The target is the archaeal UPF0251 protein KIH08_07265.

Target sequence: MPRPRKLREIRFKPEISGFKPEDTPYTPEKLVLTLDELEAIRLRDLEKLTQEEAAQKMNISQPTFYRLIERARQKVAEALIEGKELHFQGGDYTMAQLEMKKFTCFQCGYNWETPYGTPRPNNCPKCGSTNVHRAPEDRGYARRGRGRGGRGKGAGPGAGGGRGPPQW

Starting minibinder sequence: QIKPKFNIENEDILEILMPAALESLAERRQYERGREFLRYFRERFGGLSPEVDAILDRFERYYARQ

Computed backbone of the complex, before any changes:
Amino acid sequence: MPRPRKLREIRFKPEISGFKPEDTPYTPEKLVLTLDELEAIRLRDLEKLTQEEAAQKMNISQPTFYRLIERARQKVAEALIEGKELHFQGGDYTMAQLEMKKFTCFQCGYNWETPYGTPRPNNCPKCGSTNVHRAPEDRGYARRGRGRGGRGKGAGPGAGGGRGPPQW
Amino acid sequence: QIKPKFNIENEDILEILMPAALESLAERRQYERGREFLRYFRERFGGLSPEVDAILDRFERYYARQ
């Protein structure tokens, strides 16, 4: 009788199943990027958590996380450099509380959330306006420590001051 | 010059994949190839969202110092 394994916690599933090179003169090889591999990249490279913080958030050891992120990055680079298909499927995971994106309608002021990894909404669900943007406080690189250890980026409120990149 | 085009049409996926590729190239010290990917990413995905642009800006600054 198989024993339950300690499953890696992830907080998003992509809406797309992968990507492939277009207009190639060959049949691309296929690589599989598992959902726990994809989450490891998100935590380490997008959210910029330390290896220790990311491992804890996934409910795995630091050495396990290190191997996971190295393998994941290599697969992405291999697919893009060598023109291979990358399929998002499988992995040893369980869903934790979903990571959410916050949006604001600049026409009517309505605010709402959608799960991370889902398509960007085109229209405000309240008024129908297309003038919809990510809320300033919910930028990926500037995410505040919402429910993640309570310290934010260790620098207090100033780190999440609601400033995204300059609008140019 | 990067020849394969990719049908990546989800900004959240781009936010994840671009850093992974550019970090891998930096670890391999393939800086010129990284600059080529940055030009491709900027041309294809620049302006898609402020989040994507912020990632491009960060890596462009990094690779400029290499």
């Amino acid at each position: 009788m198989p024993r339950p394994r300690k499953l890696r916690e992830i907080r998003f599933k992509p809406e797309i199943s992968g990507f492939k090179p277009e207009d190639t003169p060959y049949t691309p090889e296929k690589l599989v990027l598992t959902l726990d591999e994809l989450e490891a990249i998100r935590l380490r490279d997008l959210e910029k958590l330390t290896q220790e913080e990311a491992a804890q958030k996934m409910n795995i050891s630091q050495p396990t996380f290190y191997r996971l992120i190295e393998r994941a990055r290599q697969k992405v680079a291999e697919a893009l450099i060598e023109g291979k298909e990358l399929h998002f499927q499988g992995g040893d995971y369980t869903m934790a509380q979903l990571e959410m994106k916050k949006f604001t309608c600049f026409q009517c002021g309505y605010n709402w959330e959608t799960p991370y990894g889902t398509p960007r909404p085109n229209n405000c669900p309240k008024c129908g306006s297309t003038n919809v943007h990510r809320a300033p406080e919910d930028r990926g690189y500037a995410r505040r420590g919402r429910g993640r250890g309570g310290r934010g980026k260790g620098a207090g409120p100033g780190a999440g001051g609601g400033r995204g990149p300059p609008q140019w | 010059q990067i020849k394969p085009k990719f049908n990546i049409e989800n900004e959240d996926i781009l936010e994840i994949l671009m850093p992974a590729a550019l970090e891998s190239l930096a670890e391999r010290r393939q800086y010129e190839r990284g600059r080529e990917f940055l030009r491709y990413f900027r041309e294809r995905f620049g302006g898609l969202s402020p989040e994507v642009d912020a990632i491009l800006d960060r890596f462009e600054r990094y690779y400029a110092r290499q």

All structures and binding outcomes described here come from computation, and none has been measured.

## Design 1: Arg33→Lys

Arg33→Lys, in the binder's second helix, leaves predicted affinity essentially unchanged. The arginine rests against target Ile81, whereas the lysine makes no lasting contact, so this interaction appears dispensable. The starting design is retained.

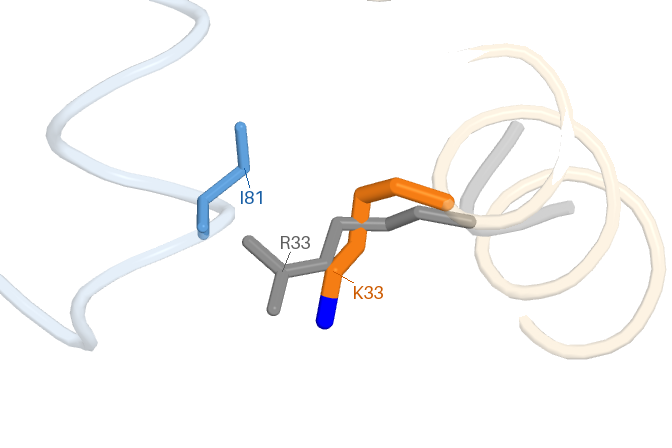
Binder Arg33→Lys beside target Ile81, with the old side chain in gray, the new one in orange and the target in blue. Only one of the repeated predictions is pictured each time, with dashes for its possible hydrogen bonds; the text counts only contacts that most of the models share.

## Design 2: Asn7→Tyr and Ala20→Gln

Together, Asn7→Tyr in the binder's N-terminal loop and Ala20→Gln in its first helix are predicted to destabilize the complex severely. Asn7 originally hydrogen-bonds to the backbone of target Lys20 and lies against target Glu22, while Ala20 fits against target Ile41, Arg73 and Val76. The model cannot place the variant reliably. Either larger side chain could be responsible, and neither is kept.

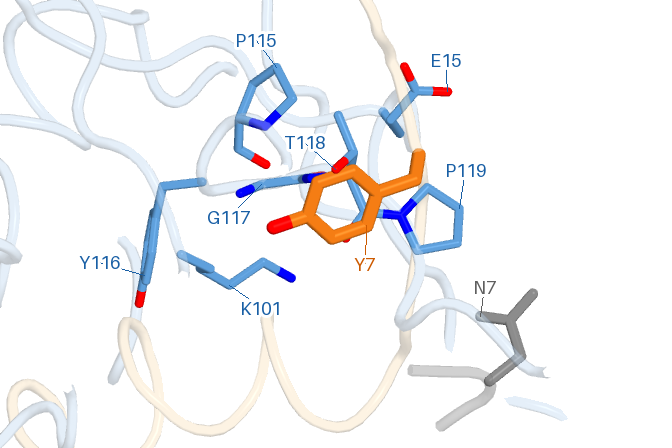
Binder Asn7→Tyr, overlaid on the earlier design's pose, with target residues including Glu15, Tyr116 and Gly117.

## Design 3: Ala21→Ser

With Ala21→Ser in the first helix, the binder is far less likely to bind, by the model. The alanine only grazes target Val76 and Leu80, and the serine variant has no dependable bound structure. A hydroxyl may be poorly suited to these nonpolar neighbors, and serine favors helices less than alanine does, but such light contacts do not explain the size of the loss. Ala21 stays.

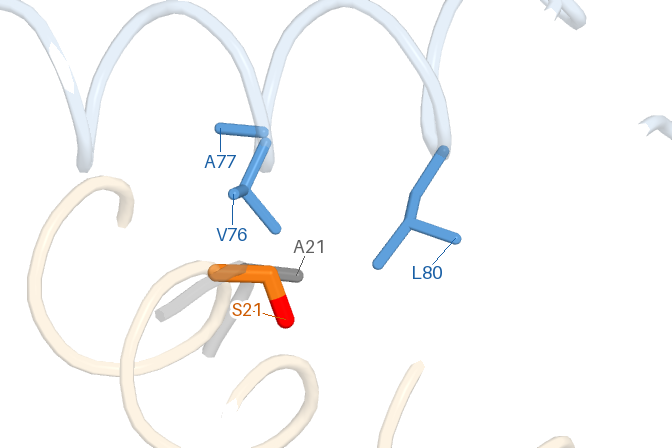
Binder Ala21→Ser with target Val76, Ala77 and Leu80.

## Design 4: Asp12→Val

Predicted affinity falls with Asp12→Val, early in the binder's first helix. The aspartate forms a salt bridge with target Lys101 and a hydrogen bond to the backbone of target Gly117, while its own backbone bonds to target Tyr116. The variant's placement is uncertain, but valine's side chain offers neither charge nor hydrogen bonding, which probably accounts for the decline. The substitution is dropped.

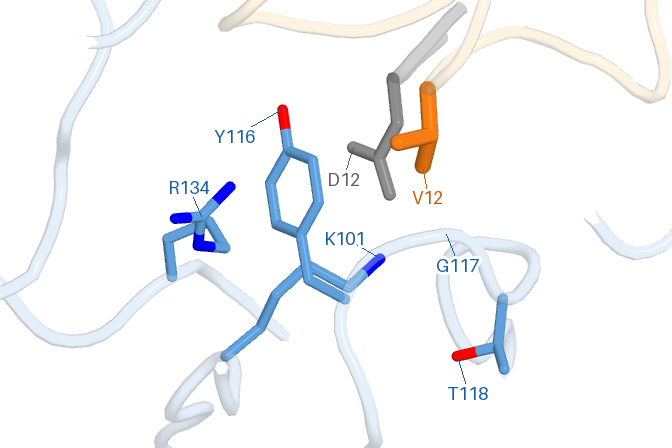
Binder Asp12→Val among target residues including Lys101, Tyr116 and Gly117.

## Design 5: Asn10→Val

Asn10→Val, in the loop leading into the binder's first helix, ranks far lower than the starting design. The asparagine hydrogen-bonds to the backbone of target Gly117, and with valine the model finds no convincing binding mode. Losing the amide plausibly removes a polar anchor on the same target loop that binder Asp12 engages. Asn10 is retained.

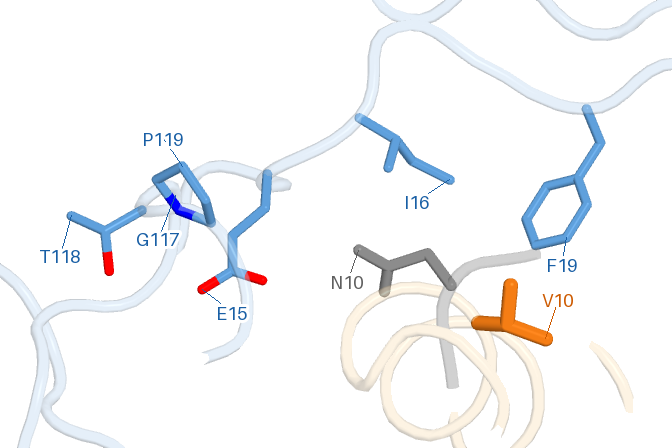
Binder Asn10→Val near target residues including Ile16, Phe19 and Gly117.

## Design 6: Ala20→Tyr

Ala20→Tyr, in the binder's first helix, is predicted to destabilize the complex greatly. Alanine's methyl group sits against the target's helical residues Ile41, Arg73 and Val76. No trustworthy structure emerges for the variant, but an aromatic ring is probably too large for this space. The substitution is set aside.

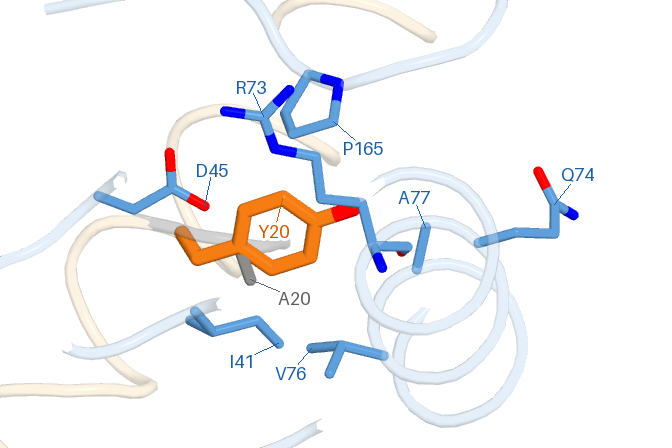
Binder Ala20→Tyr with target residues including Ile41, Asp45, Arg73 and Val76.

## Design 7: Ala20→Asp

Predicted affinity is much lower with Ala20→Asp at the same binder position. The bound arrangement is again unresolved. Although target Arg73 is nearby, aspartate would press a charge against target Ile41 and Val76, likely at a high cost in lost hydration. The tyrosine and aspartate results suggest a need for a small, nonpolar residue, and the glutamine-containing design is consistent with this. The starting design remains the best design so far.

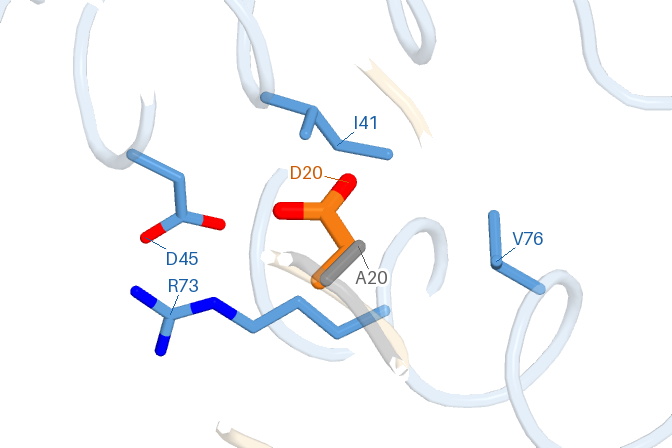
Binder Ala20→Asp, superimposed on the earlier design's pose, with target Ile41, Asp45, Arg73 and Val76.

## Design 8: Ser24→Glu and Arg29→Gly

Combining Ser24→Glu in the binder's first helix with Arg29→Gly in the following loop is predicted to stabilize the complex. Ser24 only brushes target Arg73, Gln74 and Ala77, whereas the longer glutamate settles against Gln74 and Ala77. Neither residue at binder position 29 engages the target consistently. Elsewhere, binder Glu23 gains a salt bridge with target Lys48, and binder Ala54 loses contact with target Tyr141.

Fuller packing at position 24 is a plausible cause, although this comparison cannot separate the substitutions. Both are carried forward in the best design so far.

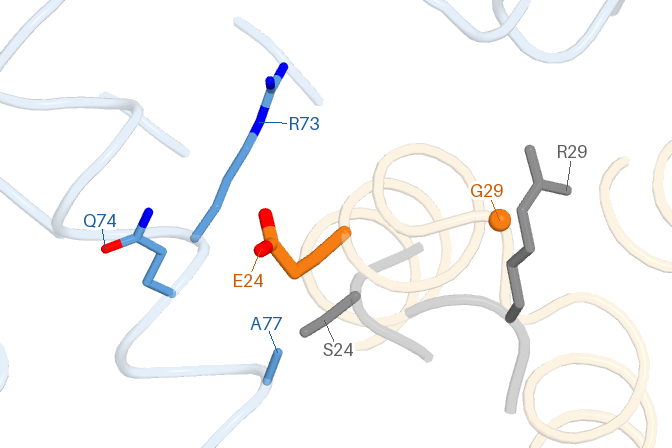
Binder Ser24→Glu and Arg29→Gly, shown with target Arg73, Gln74 and Ala77.

## Design 9: Phe37→Leu

With Phe37→Leu in the binder's second helix, predicted affinity rises sharply. The phenylalanine lies against target Leu80 and Ile81, yet the leucine has no persistent target contact. Binder Glu24 now reaches target Arg73 and binder Ala54 returns to target Tyr141, while the salt bridge from binder Glu23 to target Lys48 disappears.

These shifts do not readily explain so large a gain. One possibility is that the smaller side chain lets the binder's helices seat more comfortably. This variant becomes the best design so far.

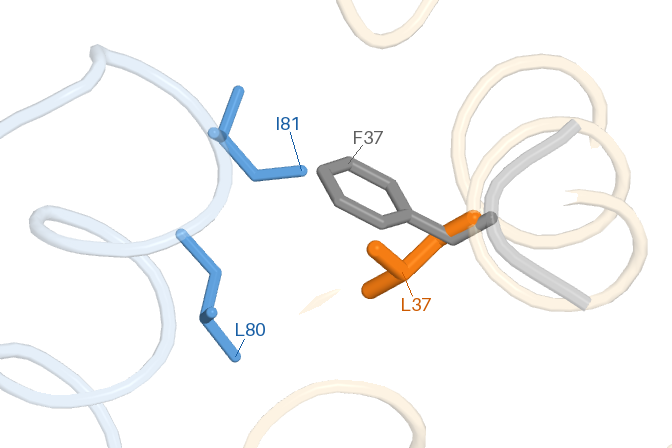
Binder Phe37→Leu with target Leu80 and Ile81.

## Design 10: Gly29→Arg

Gly29→Arg restores the binder's original loop residue and ranks about level with the best design so far. Neither residue holds a contact with the target, although binder Ala54 again parts from target Tyr141. The neutral reversal suggests that Glu24 supplies the gain in design 8, with the caveat that Leu37 is now present. Gly29 is kept.

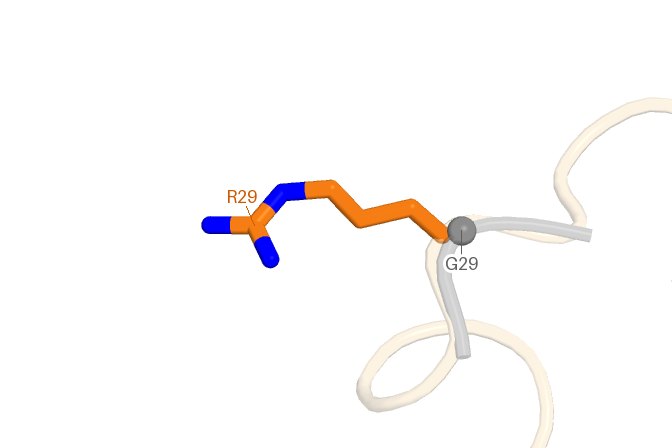
Binder Gly29→Arg, with no target residue near enough to be shown.

## Design 11: Phe45→Tyr

Predicted affinity hardly moves with Phe45→Tyr in the binder's second helix. Neither ring engages the target steadily, so the added hydroxyl presumably has little bearing on the interface. The substitution is not adopted.

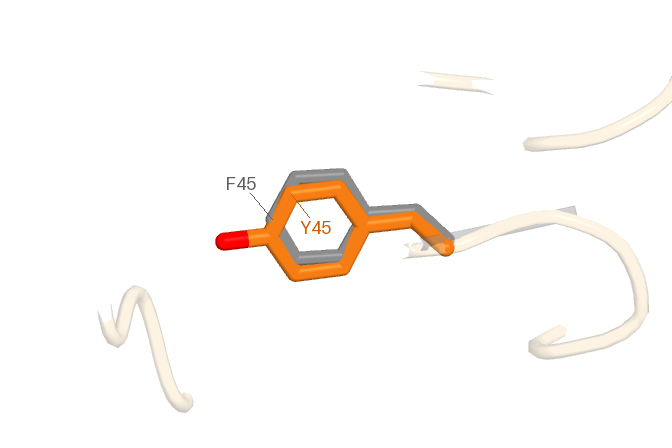
Binder Phe45→Tyr, with no target residue within drawing range.

## Design 12: Pro19→Leu

Pro19→Leu, within the first helix, makes the binder more likely to bind, by the model. Proline touches target Asp45, and leucine keeps that contact while extending to target Leu46 and Tyr141. Nearby, binder Ile13, Leu17 and Ala20 pick up contacts with target Phe12, Phe88 and Arg73, respectively.

Leucine may help both by covering more nonpolar surface and by supplying the backbone hydrogen bond that proline cannot donate in a helix. Leu19 joins Glu24, Gly29 and Leu37 in the best design so far.

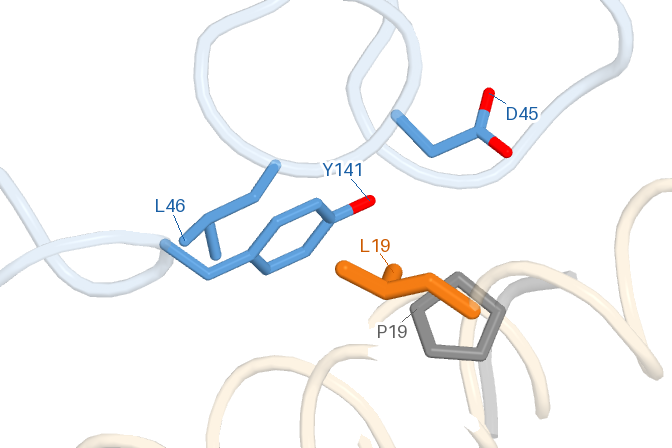
Binder Pro19→Leu with target Asp45, Leu46 and Tyr141.

## Design 13: Glu23→Trp

Glu23→Trp, in the binder's first helix, has no appreciable effect on predicted affinity. In the best design so far, the glutamate lies against target Asp45 and Arg73 and again pairs with target Lys48, though it sits close to the like charge of Asp45. Tryptophan keeps the packing and adds target Pro165, Pro166 and Trp168, while binder Glu51 meets target Arg134. The added surface and relief from repulsion may simply offset the lost salt bridge. Glu23 stays.

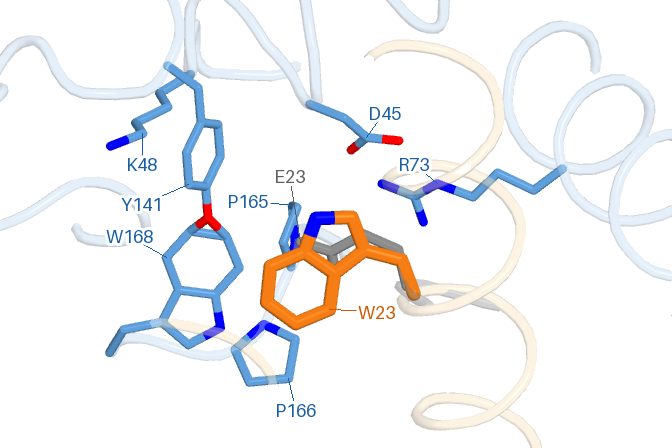
Binder Glu23→Trp among target residues including Asp45, Lys48, Arg73 and Trp168.

## Design 14: Glu24→His

The binder is about as likely to bind, by the model, with Glu24→His in its first helix. Both side chains rest on target Arg73, Gln74 and Ala77, suggesting that reaching this surface matters more than carrying a negative charge. Glu24 is retained.

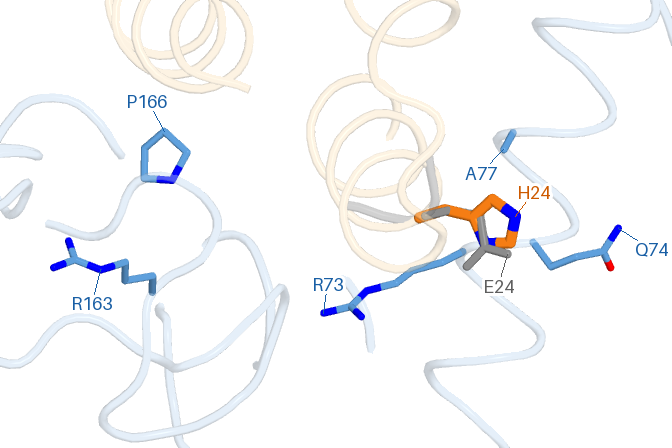
Binder Glu24→His with target residues including Arg73, Gln74 and Ala77.

## Design 15: Glu27→Arg

Glu27→Arg reverses a charge late in the binder's first helix and leaves the ranking much the same. Glutamate skims target Gly161, and arginine makes similarly faint contact with target Gln74. The position appears too peripheral for its charge to matter, and Glu27 remains.

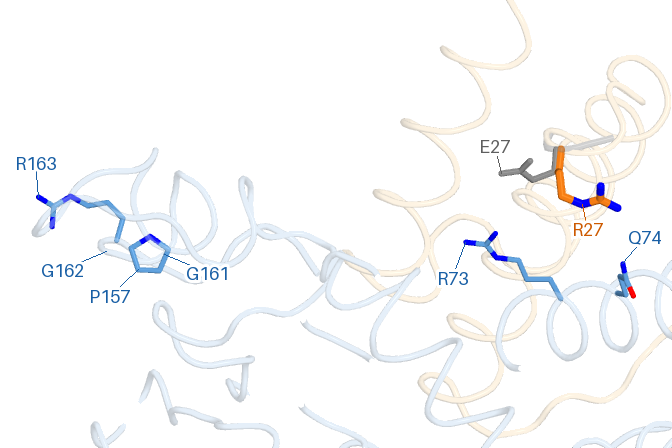
Binder Glu27→Arg with target residues including Gln74 and Gly161.

## Design 16: Leu17→Trp

Predicted affinity falls steeply with Leu17→Trp in the binder's first helix. Leucine nestles among target Phe19, Val76 and Phe88, whereas the tryptophan variant cannot be positioned with confidence. The bulky indole probably overfills this hydrophobic site, and the substitution is discarded.

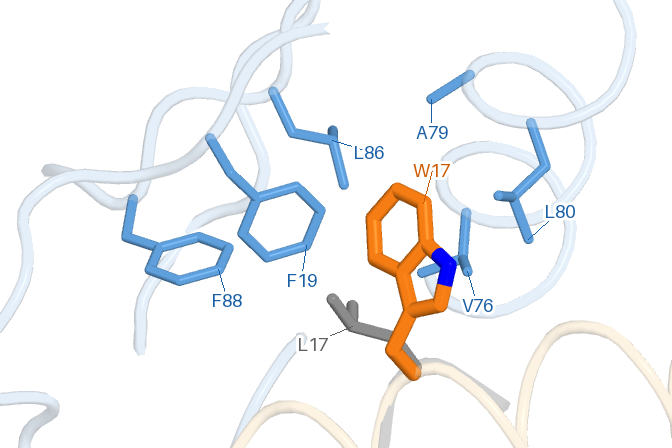
Binder Leu17→Trp among target residues including Phe19, Val76, Leu80 and Phe88.

## Final design and target preferences

Design 12 is the best overall. It carries Pro19→Leu, Ser24→Glu, Arg29→Gly and Phe37→Leu, ranks far higher than the starting design, and has a confidently predicted interface.

Final minibinder sequence: QIKPKFNIENEDILEILMLAALEELAERGQYERGRELLRYFRERFGGLSPEVDAILDRFERYYARQ

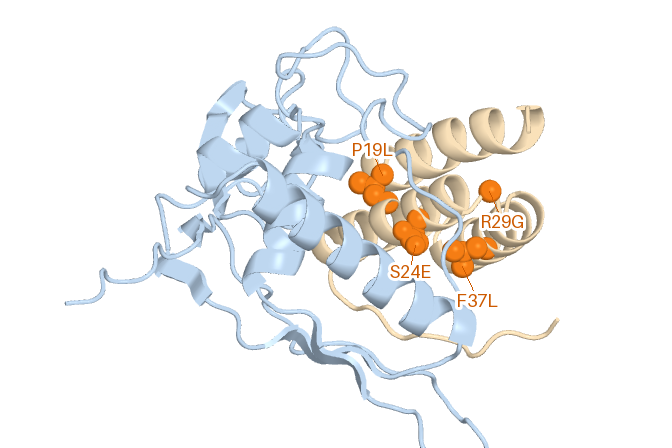
The whole final complex, with the target in pale blue, the binder in pale orange and side chains that differ from the start as orange spheres.

The predictions favor a closely fitted nonpolar face on the binder's first helix. Binder Ile13, Ile16, Leu17 and Ala20 cover a target surface that includes Phe12, Phe19, Ile41, Val76 and Phe88. Binder Phe6 and Ile8 extend this packing from the loop, although they, like Ile13 and Ile16, are not varied here. Beside this face, the model favors polar anchors: a hydrogen-bonding asparagine at binder position 10 for the backbone of target Gly117, and an aspartate at position 12 for target Lys101.

Elsewhere on the binder, the predictions prefer leucine to proline at 19, alanine at 20 and 21, and leucine to phenylalanine at 37. Position 24 appears to suit a side chain with more reach than serine, such as glutamate or histidine. Positions 23, 27, 29, 33 and 45 tolerate the alternatives tried. The changes to avoid, by the model, are valine at either polar anchor, tryptophan at 17, bulk or negative charge at 20, and serine at 21.